Client: The target is methionine aminopeptidase from Candidatus Shikimatogenerans, an enzyme that removes the initial methionine from new proteins.

Its sequence is: MFNLNKKFFSVYKSAKIASKLLGIISNYIKPGINGLFLEKIANNYIKDNNVKSAFLGYNKYPFNICVSINNEIIHGIPNKKIFKEGDIVTIDCGIIYKKYYSDCAYTFPIGNISLKNKKLLKVTKKSLYKAIKICYNNNYISNIGNIIYKYIKNNKFNVVTNYCGHGIGKKLHKDPNILNYGIKNTGKRLKNNIIISIEPISTVGKPYNYISKNNWTVKTIDKSYSAHFEHNILLINNSYKKLTTYKYINRNVYI

My starting design is a 64-residue minibinder: MTEEERRAVEAALELVRRAAAGEFSFELRREVMRLLGGQQGPAHQRLLAELEREGLQEEWRFLR

Where does it sit?

Consultant: On a site made mostly of loops. Binder helix 2 lies along the target's N209 to I211 strand and the loop bearing N215 and W216. Helix 3 meets target T161, L179 and Y181, while helix 4 reaches N59, H173 and D175. Every structure and outcome here is computed, not measured.

Client: Call the best design so far the template. Its R30, in helix 2, rests against target I211 and hydrogen-bonds to N215. Suppose R30N were present. Would the predicted binding be poorer?

Consultant: Yes, far poorer. The variant has no reliable placement on the target. Asparagine is polar but much shorter than arginine, so it probably cannot both cover I211 and reach N215.

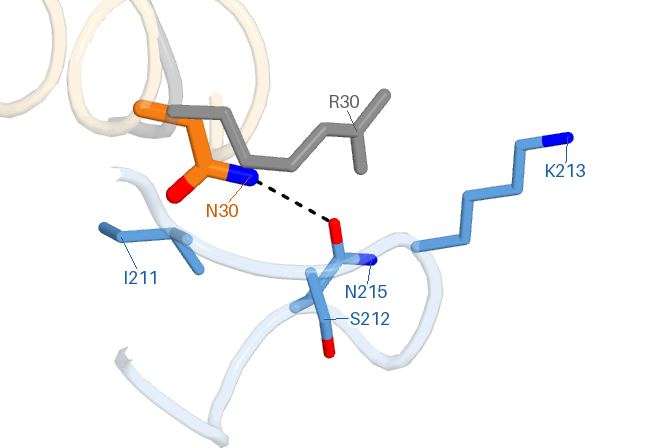
R30N beside target I211, K213 and N215, with the old side chain gray, the new one orange and target residues blue. In every panel, a dashed line is a polar contact in that particular model; some don't hold up in repeat predictions, and the text doesn't count them.

Client: Binder F62, in helix 4, leans on target N59 and hydrogen-bonds to it through the backbone. Is F62D predicted to improve on the template?

Consultant: Yes, an improvement, and F62D is carried forward. D62 gives up the packing but keeps the backbone bond. Elsewhere, binder R30 gains packing against target N215, and binder E58 forms a salt bridge with target K171. A small polar residue may suit this loop better and let the binder settle differently.

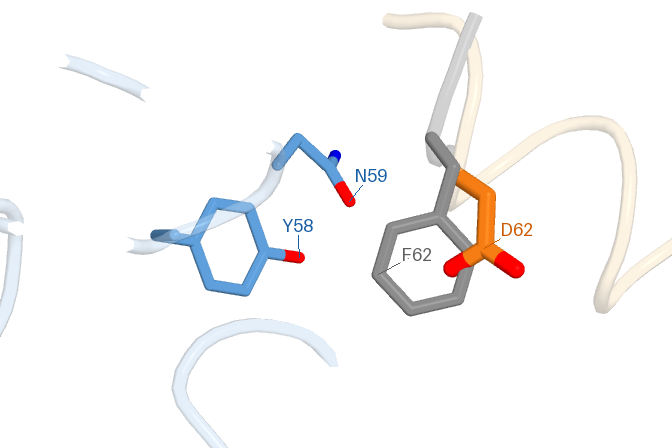
F62D with target Y58 and N59.

Client: Binder G38, in helix 2, only grazes target Y208 and N209. Which label fits the prediction for G38W: beneficial, detrimental or neutral?

Consultant: Detrimental. W38 does reach target I221, but fitting a large ring at the end of the helix may cost more than that contact returns. The template keeps glycine.

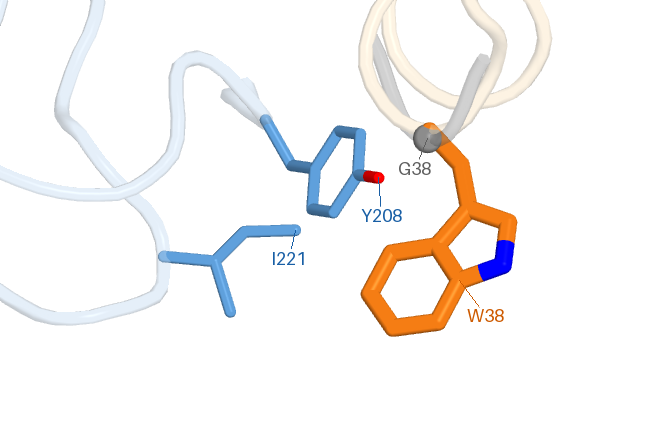
G38W with target Y208 and I221.

Client: In helix 2, binder F26 nestles against target K60, N215 and W216, and binder R30 against I211 and N215. Is F26V+R30Q expected to enhance or reduce affinity?

Consultant: It is expected to reduce it greatly, and no dependable complex emerges. Valine removes the aromatic ring, while glutamine removes charge and reach. Either could weaken the hold around target N215, and this variant cannot separate them.

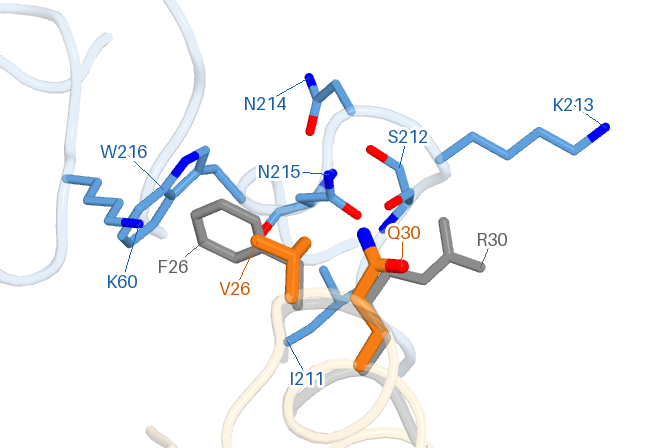
F26V+R30Q laid onto the template's pose, with target K60, I211, N215 and W216.

Client: What does F26N alone, replacing that ring against target K60, N215 and W216, do to the modelled interaction?

Consultant: It loosens it severely, leaving the binder's position uncertain. A small polar amide is probably a poor substitute for a broad ring lying against tryptophan and the hydrocarbon stem of lysine.

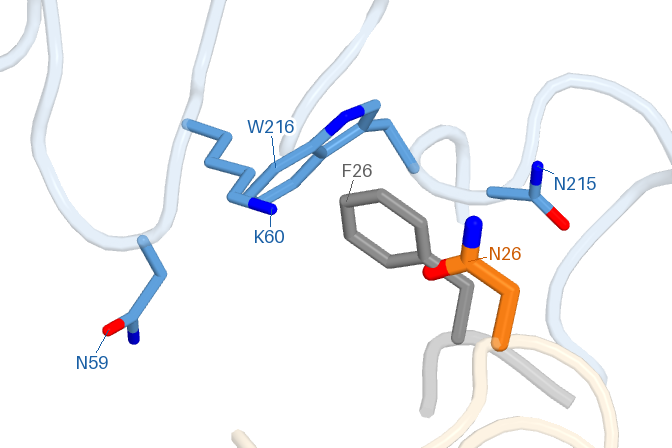
F26N with target K60, N215 and W216.

Client: Does F26P, facing the same target residues, confer improved recognition in the prediction?

Consultant: No, predicted recognition worsens sharply, with no trustworthy arrangement to inspect. Proline also lacks the aromatic surface, and its constrained backbone could additionally disturb helix 2.

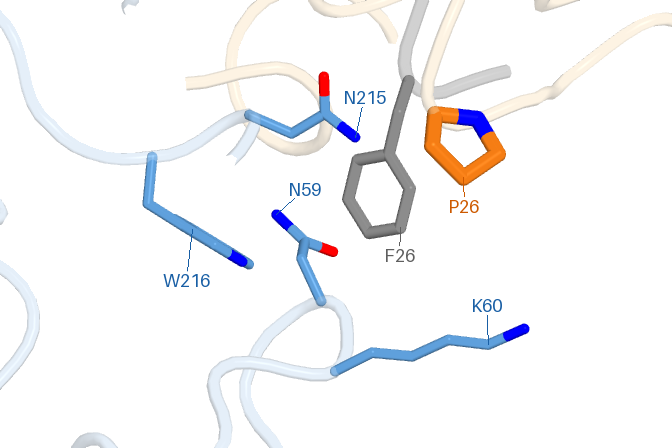
F26P with target K60, N215 and W216.

Client: Binder H44, in helix 3, sits against target T161 and N162, hydrogen-bonding to the T161 backbone and to Y181. Suppose H44W were present. Would this be a poorer binder?

Consultant: Yes, it is predicted to be much poorer, and it finds no convincing fit. Histidine is compact and can both donate and accept hydrogen bonds. Tryptophan is likely too bulky for the space, and its ring nitrogen can only donate.

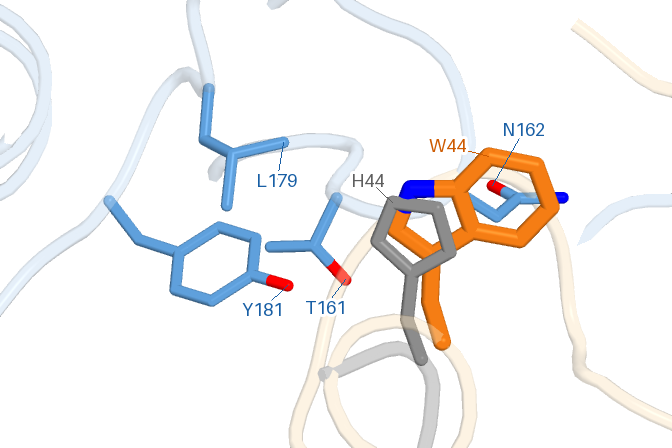
H44W laid onto the template's pose, with target T161, N162, L179 and Y181.

Client: F26A trims the binder's ring beside target K60, N215 and W216 to a methyl group. Is that predicted to be an improvement?

Consultant: No, a large step backward, with no clear docking position. Alanine suits helices well, which suggests that the missing side chain, more than backbone strain, is the trouble here.

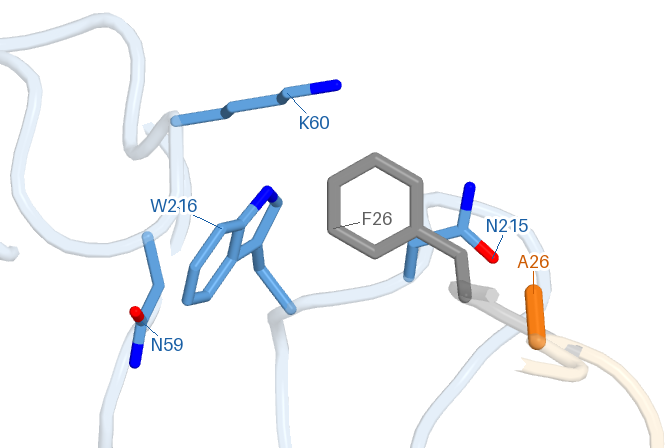
F26A laid onto the template's pose, with target K60, N215 and W216.

Client: Binder G37, in helix 2, shares a backbone-to-backbone hydrogen bond with target N209. How would you label G37A: beneficial, detrimental or neutral?

Consultant: Strongly detrimental in the prediction, and the binder cannot be placed with confidence. That bond brings the two main chains close together, so even a methyl group may wedge them apart. Glycine may also permit a backbone shape that alanine resists.

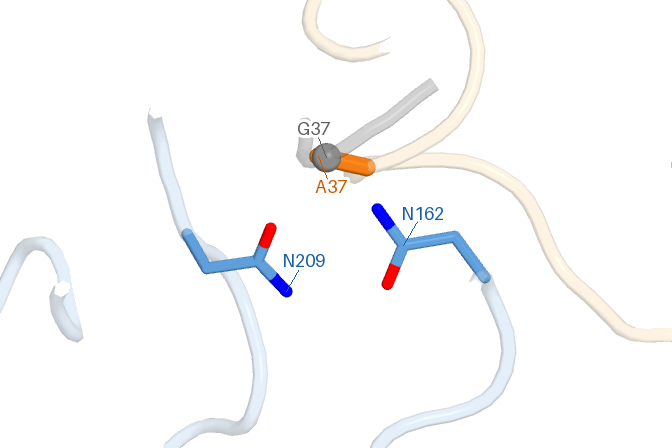
G37A with target N162 and N209.

Client: Binder Q40, in the loop before helix 3, lies against target Y208. Is Q40Y expected to be affinity-enhancing or affinity-reducing?

Consultant: Expected to be reducing. Y40 contacts target Y149 and T161 instead, with a hydrogen bond to Y149, while binder Q45 loses its backbone bond to target Y181. The ring may gain its new partners by nudging helix 3 out of place. Q40 stays.

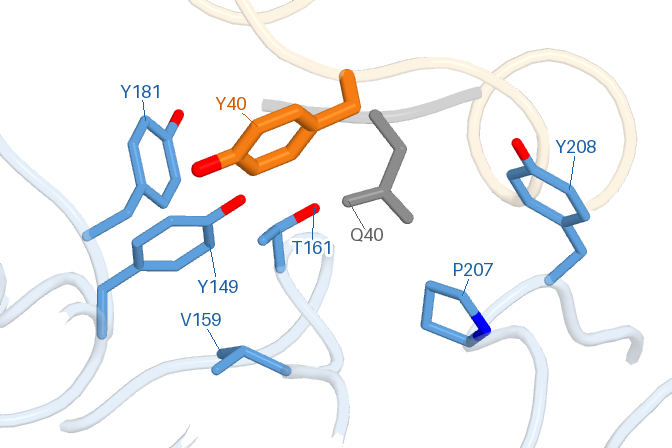
Q40Y with target Y149, T161, Y181 and Y208.

Client: R64, at the binder's C-terminus, only skims target H75, H173 and the stretch from Y163 to H166. What does R64M do to the interaction?

Consultant: It tightens the predicted interaction greatly, and R64M joins the template. M64 settles against target Y163. Binder R61 gains packing with target D175 and a hydrogen bond to N177, though binder R29 loses contact with target W216. A flexible nonpolar side chain probably suits this tyrosine and histidine neighbourhood better than a charge with no close partner.

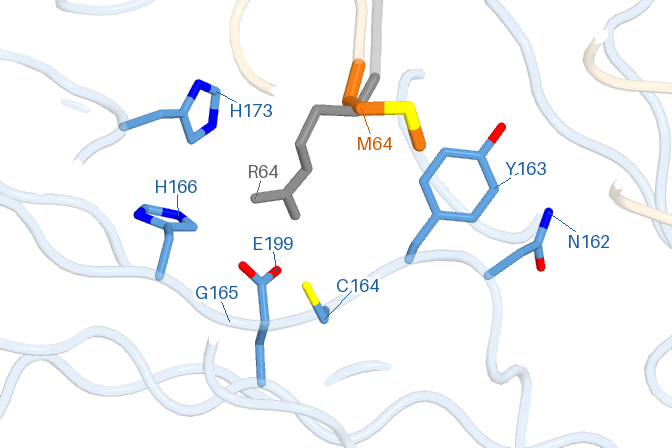
R64M with target Y163, H166 and H173.

Client: Binder G38 brushes target Y208 and N209, while binder G41, in helix 3, makes backbone hydrogen bonds to target T161 and Y181. Does G38E+G41M improve recognition?

Consultant: Yes, predicted recognition improves, and both edits enter the template. E38 makes only glancing contact with target Y208, N209 and I221. M41 trades the backbone bonds for packing against target Y149, T161 and Y181. Methionine between tyrosines is a plausible source of the gain, but neither edit appears alone, so the credit belongs to the pair.

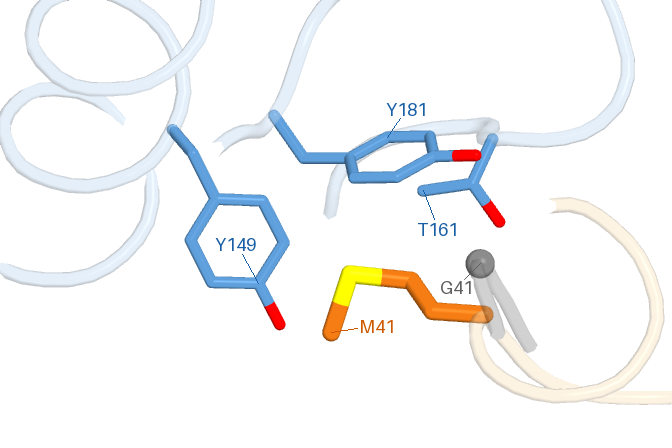
G41M with target Y149, T161 and Y181.

Client: Binder R34, in helix 2, rests on target Y210. Suppose R34D were present. Would binding be poorer?

Consultant: Yes, poorer as modelled, so R34 stays. D34 still touches Y210 and adds a hydrogen bond to the backbone of target I211. However, binder R29 loses its packing with I211, and binder R30 with target N215. The short aspartate may shift the helix to make its bond, at its neighbours' expense.

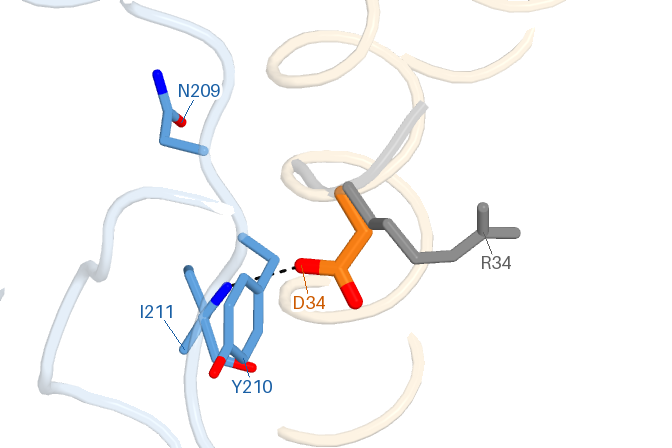
R34D with target N209, Y210 and I211.

Client: F26Y adds a hydroxyl to the binder's ring against target K60, N215 and W216. Is this variant predicted to improve on the template?

Consultant: No, it is roughly equal, and the template keeps F26. Y26 packs only against target N215, yet the design holds up. Keeping a six-membered aromatic ring seems to matter more than keeping each individual contact.

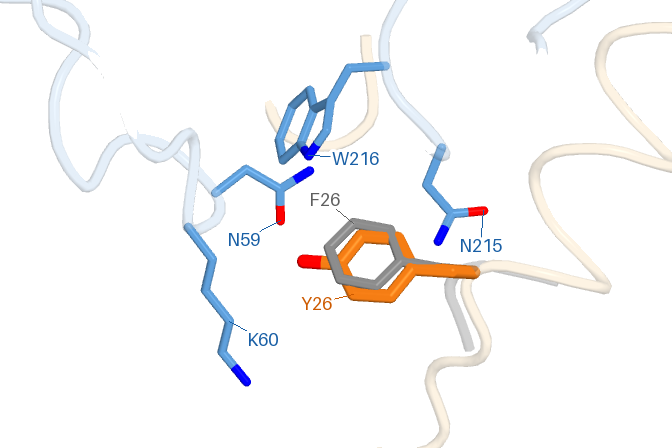
F26Y with target K60, N215 and W216.

Client: F26H+G37Q changes both that ring beside target K60, N215 and W216 and the binder glycine bonded to target N209. Beneficial, detrimental or neutral?

Consultant: Predicted to be highly detrimental, with no credible bound arrangement. Since even alanine is poorly tolerated at binder position 37, glutamine there could explain it. The smaller, more polar histidine may contribute, but its own effect is unknown.

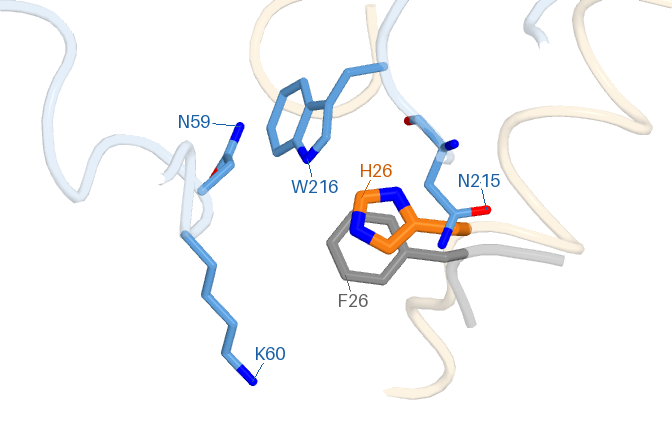
F26H with target K60, N215 and W216.

Client: Binder L63, in helix 4, has only faint contact with target N59. Would you expect L63S to enhance or reduce affinity?

Consultant: The expectation is a steep reduction, and the binder's placement becomes unreliable. Its contacts with the target do not explain this. Leucine might stabilize helix 4 within the binder, holding its neighbours in position.

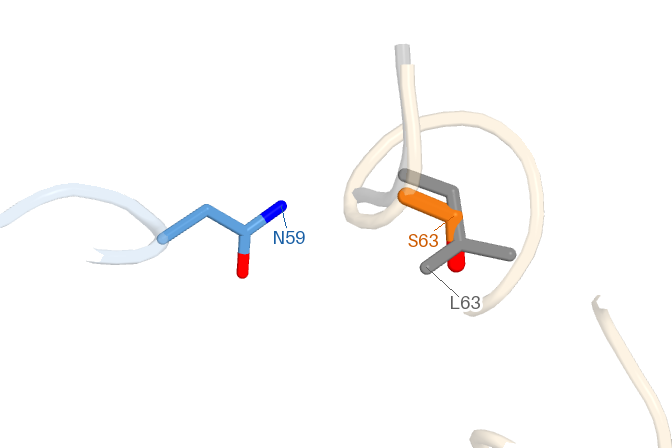
L63S with target N59.

Client: Binder R61, also in helix 4, lies along target H173, K174 and D175, forming a salt bridge with D175 and a hydrogen bond to N177. What does R61I do to the interaction?

Consultant: It loosens the computed interaction drastically, leaving no well-defined complex. Isoleucine is short, branched and uncharged, so it presumably loses both the charge pairing and the hydrogen bond that suit this polar loop.

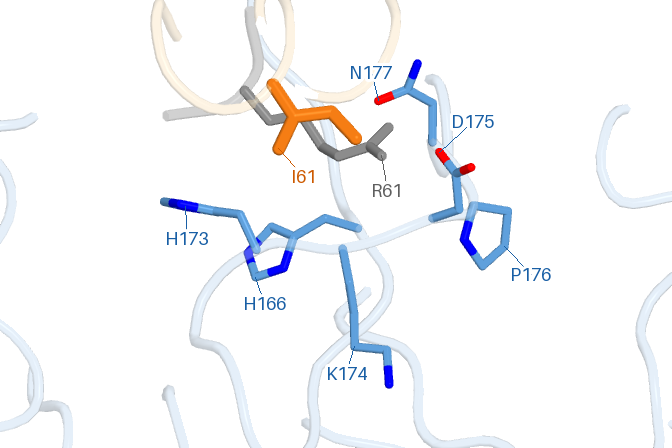
R61I with target H173, K174, D175 and N177.

Client: Binder G37 bonds to the backbone of target N209, and binder M64 rests against target Y163. Does G37H+M64L confer improved recognition?

Consultant: No, predicted recognition is far worse, and the new contacts cannot be read reliably. Histidine probably crowds the close approach to N209, consistent with the other edits at position 37. Whether leucine could replace M64 on its own remains open.

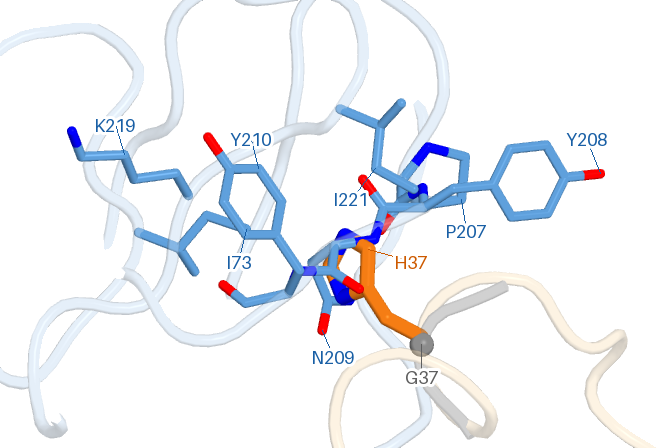
G37H laid onto the template's pose, with target Y208, N209, Y210 and I221.

Client: Which design ranks best overall?

Consultant: The one carrying G38E+G41M+F62D+R64M. It is predicted to bind far better than the start, and its interface is modelled with confidence.

Its sequence is: MTEEERRAVEAALELVRRAAAGEFSFELRREVMRLLGEQQMPAHQRLLAELEREGLQEEWRDLM

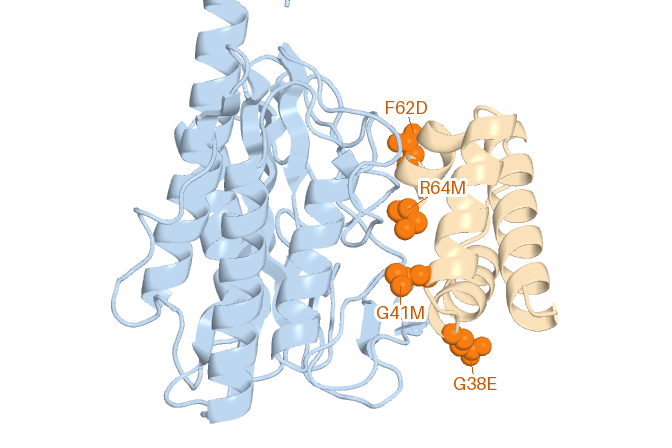
The final complex, with the target pale blue, the binder pale orange and side chains that differ from the start as orange spheres.

Client: So what does this target want from a binder?

Consultant: On binder helix 2, the predictions favor phenylalanine or tyrosine at 26, beside target N215, and long arginines at 30 and 34, over target I211 and Y210. They favor glycine at 37, where the backbone meets target N209.

On helix 3, they favor compact, hydrogen-bonding H44 against target T161 and N162. M41 fits between target Y149 and Y181, though it is supported only together with E38. Near the binder's C-terminus, they favor positively charged R61 for target D175, small polar D62, which in the final design hydrogen-bonds to target Y58 and N59, and nonpolar M64 against target Y163. Binder L63 is worth keeping despite its slight contact.

They disfavor small or nonaromatic residues at binder position 26, a side chain at 37, tryptophan at 38 or 44, tyrosine at 40, and shorter replacements for the arginines at 30, 34 and 61. An added contact is not enough on its own, because a variant can gain one and still rank lower.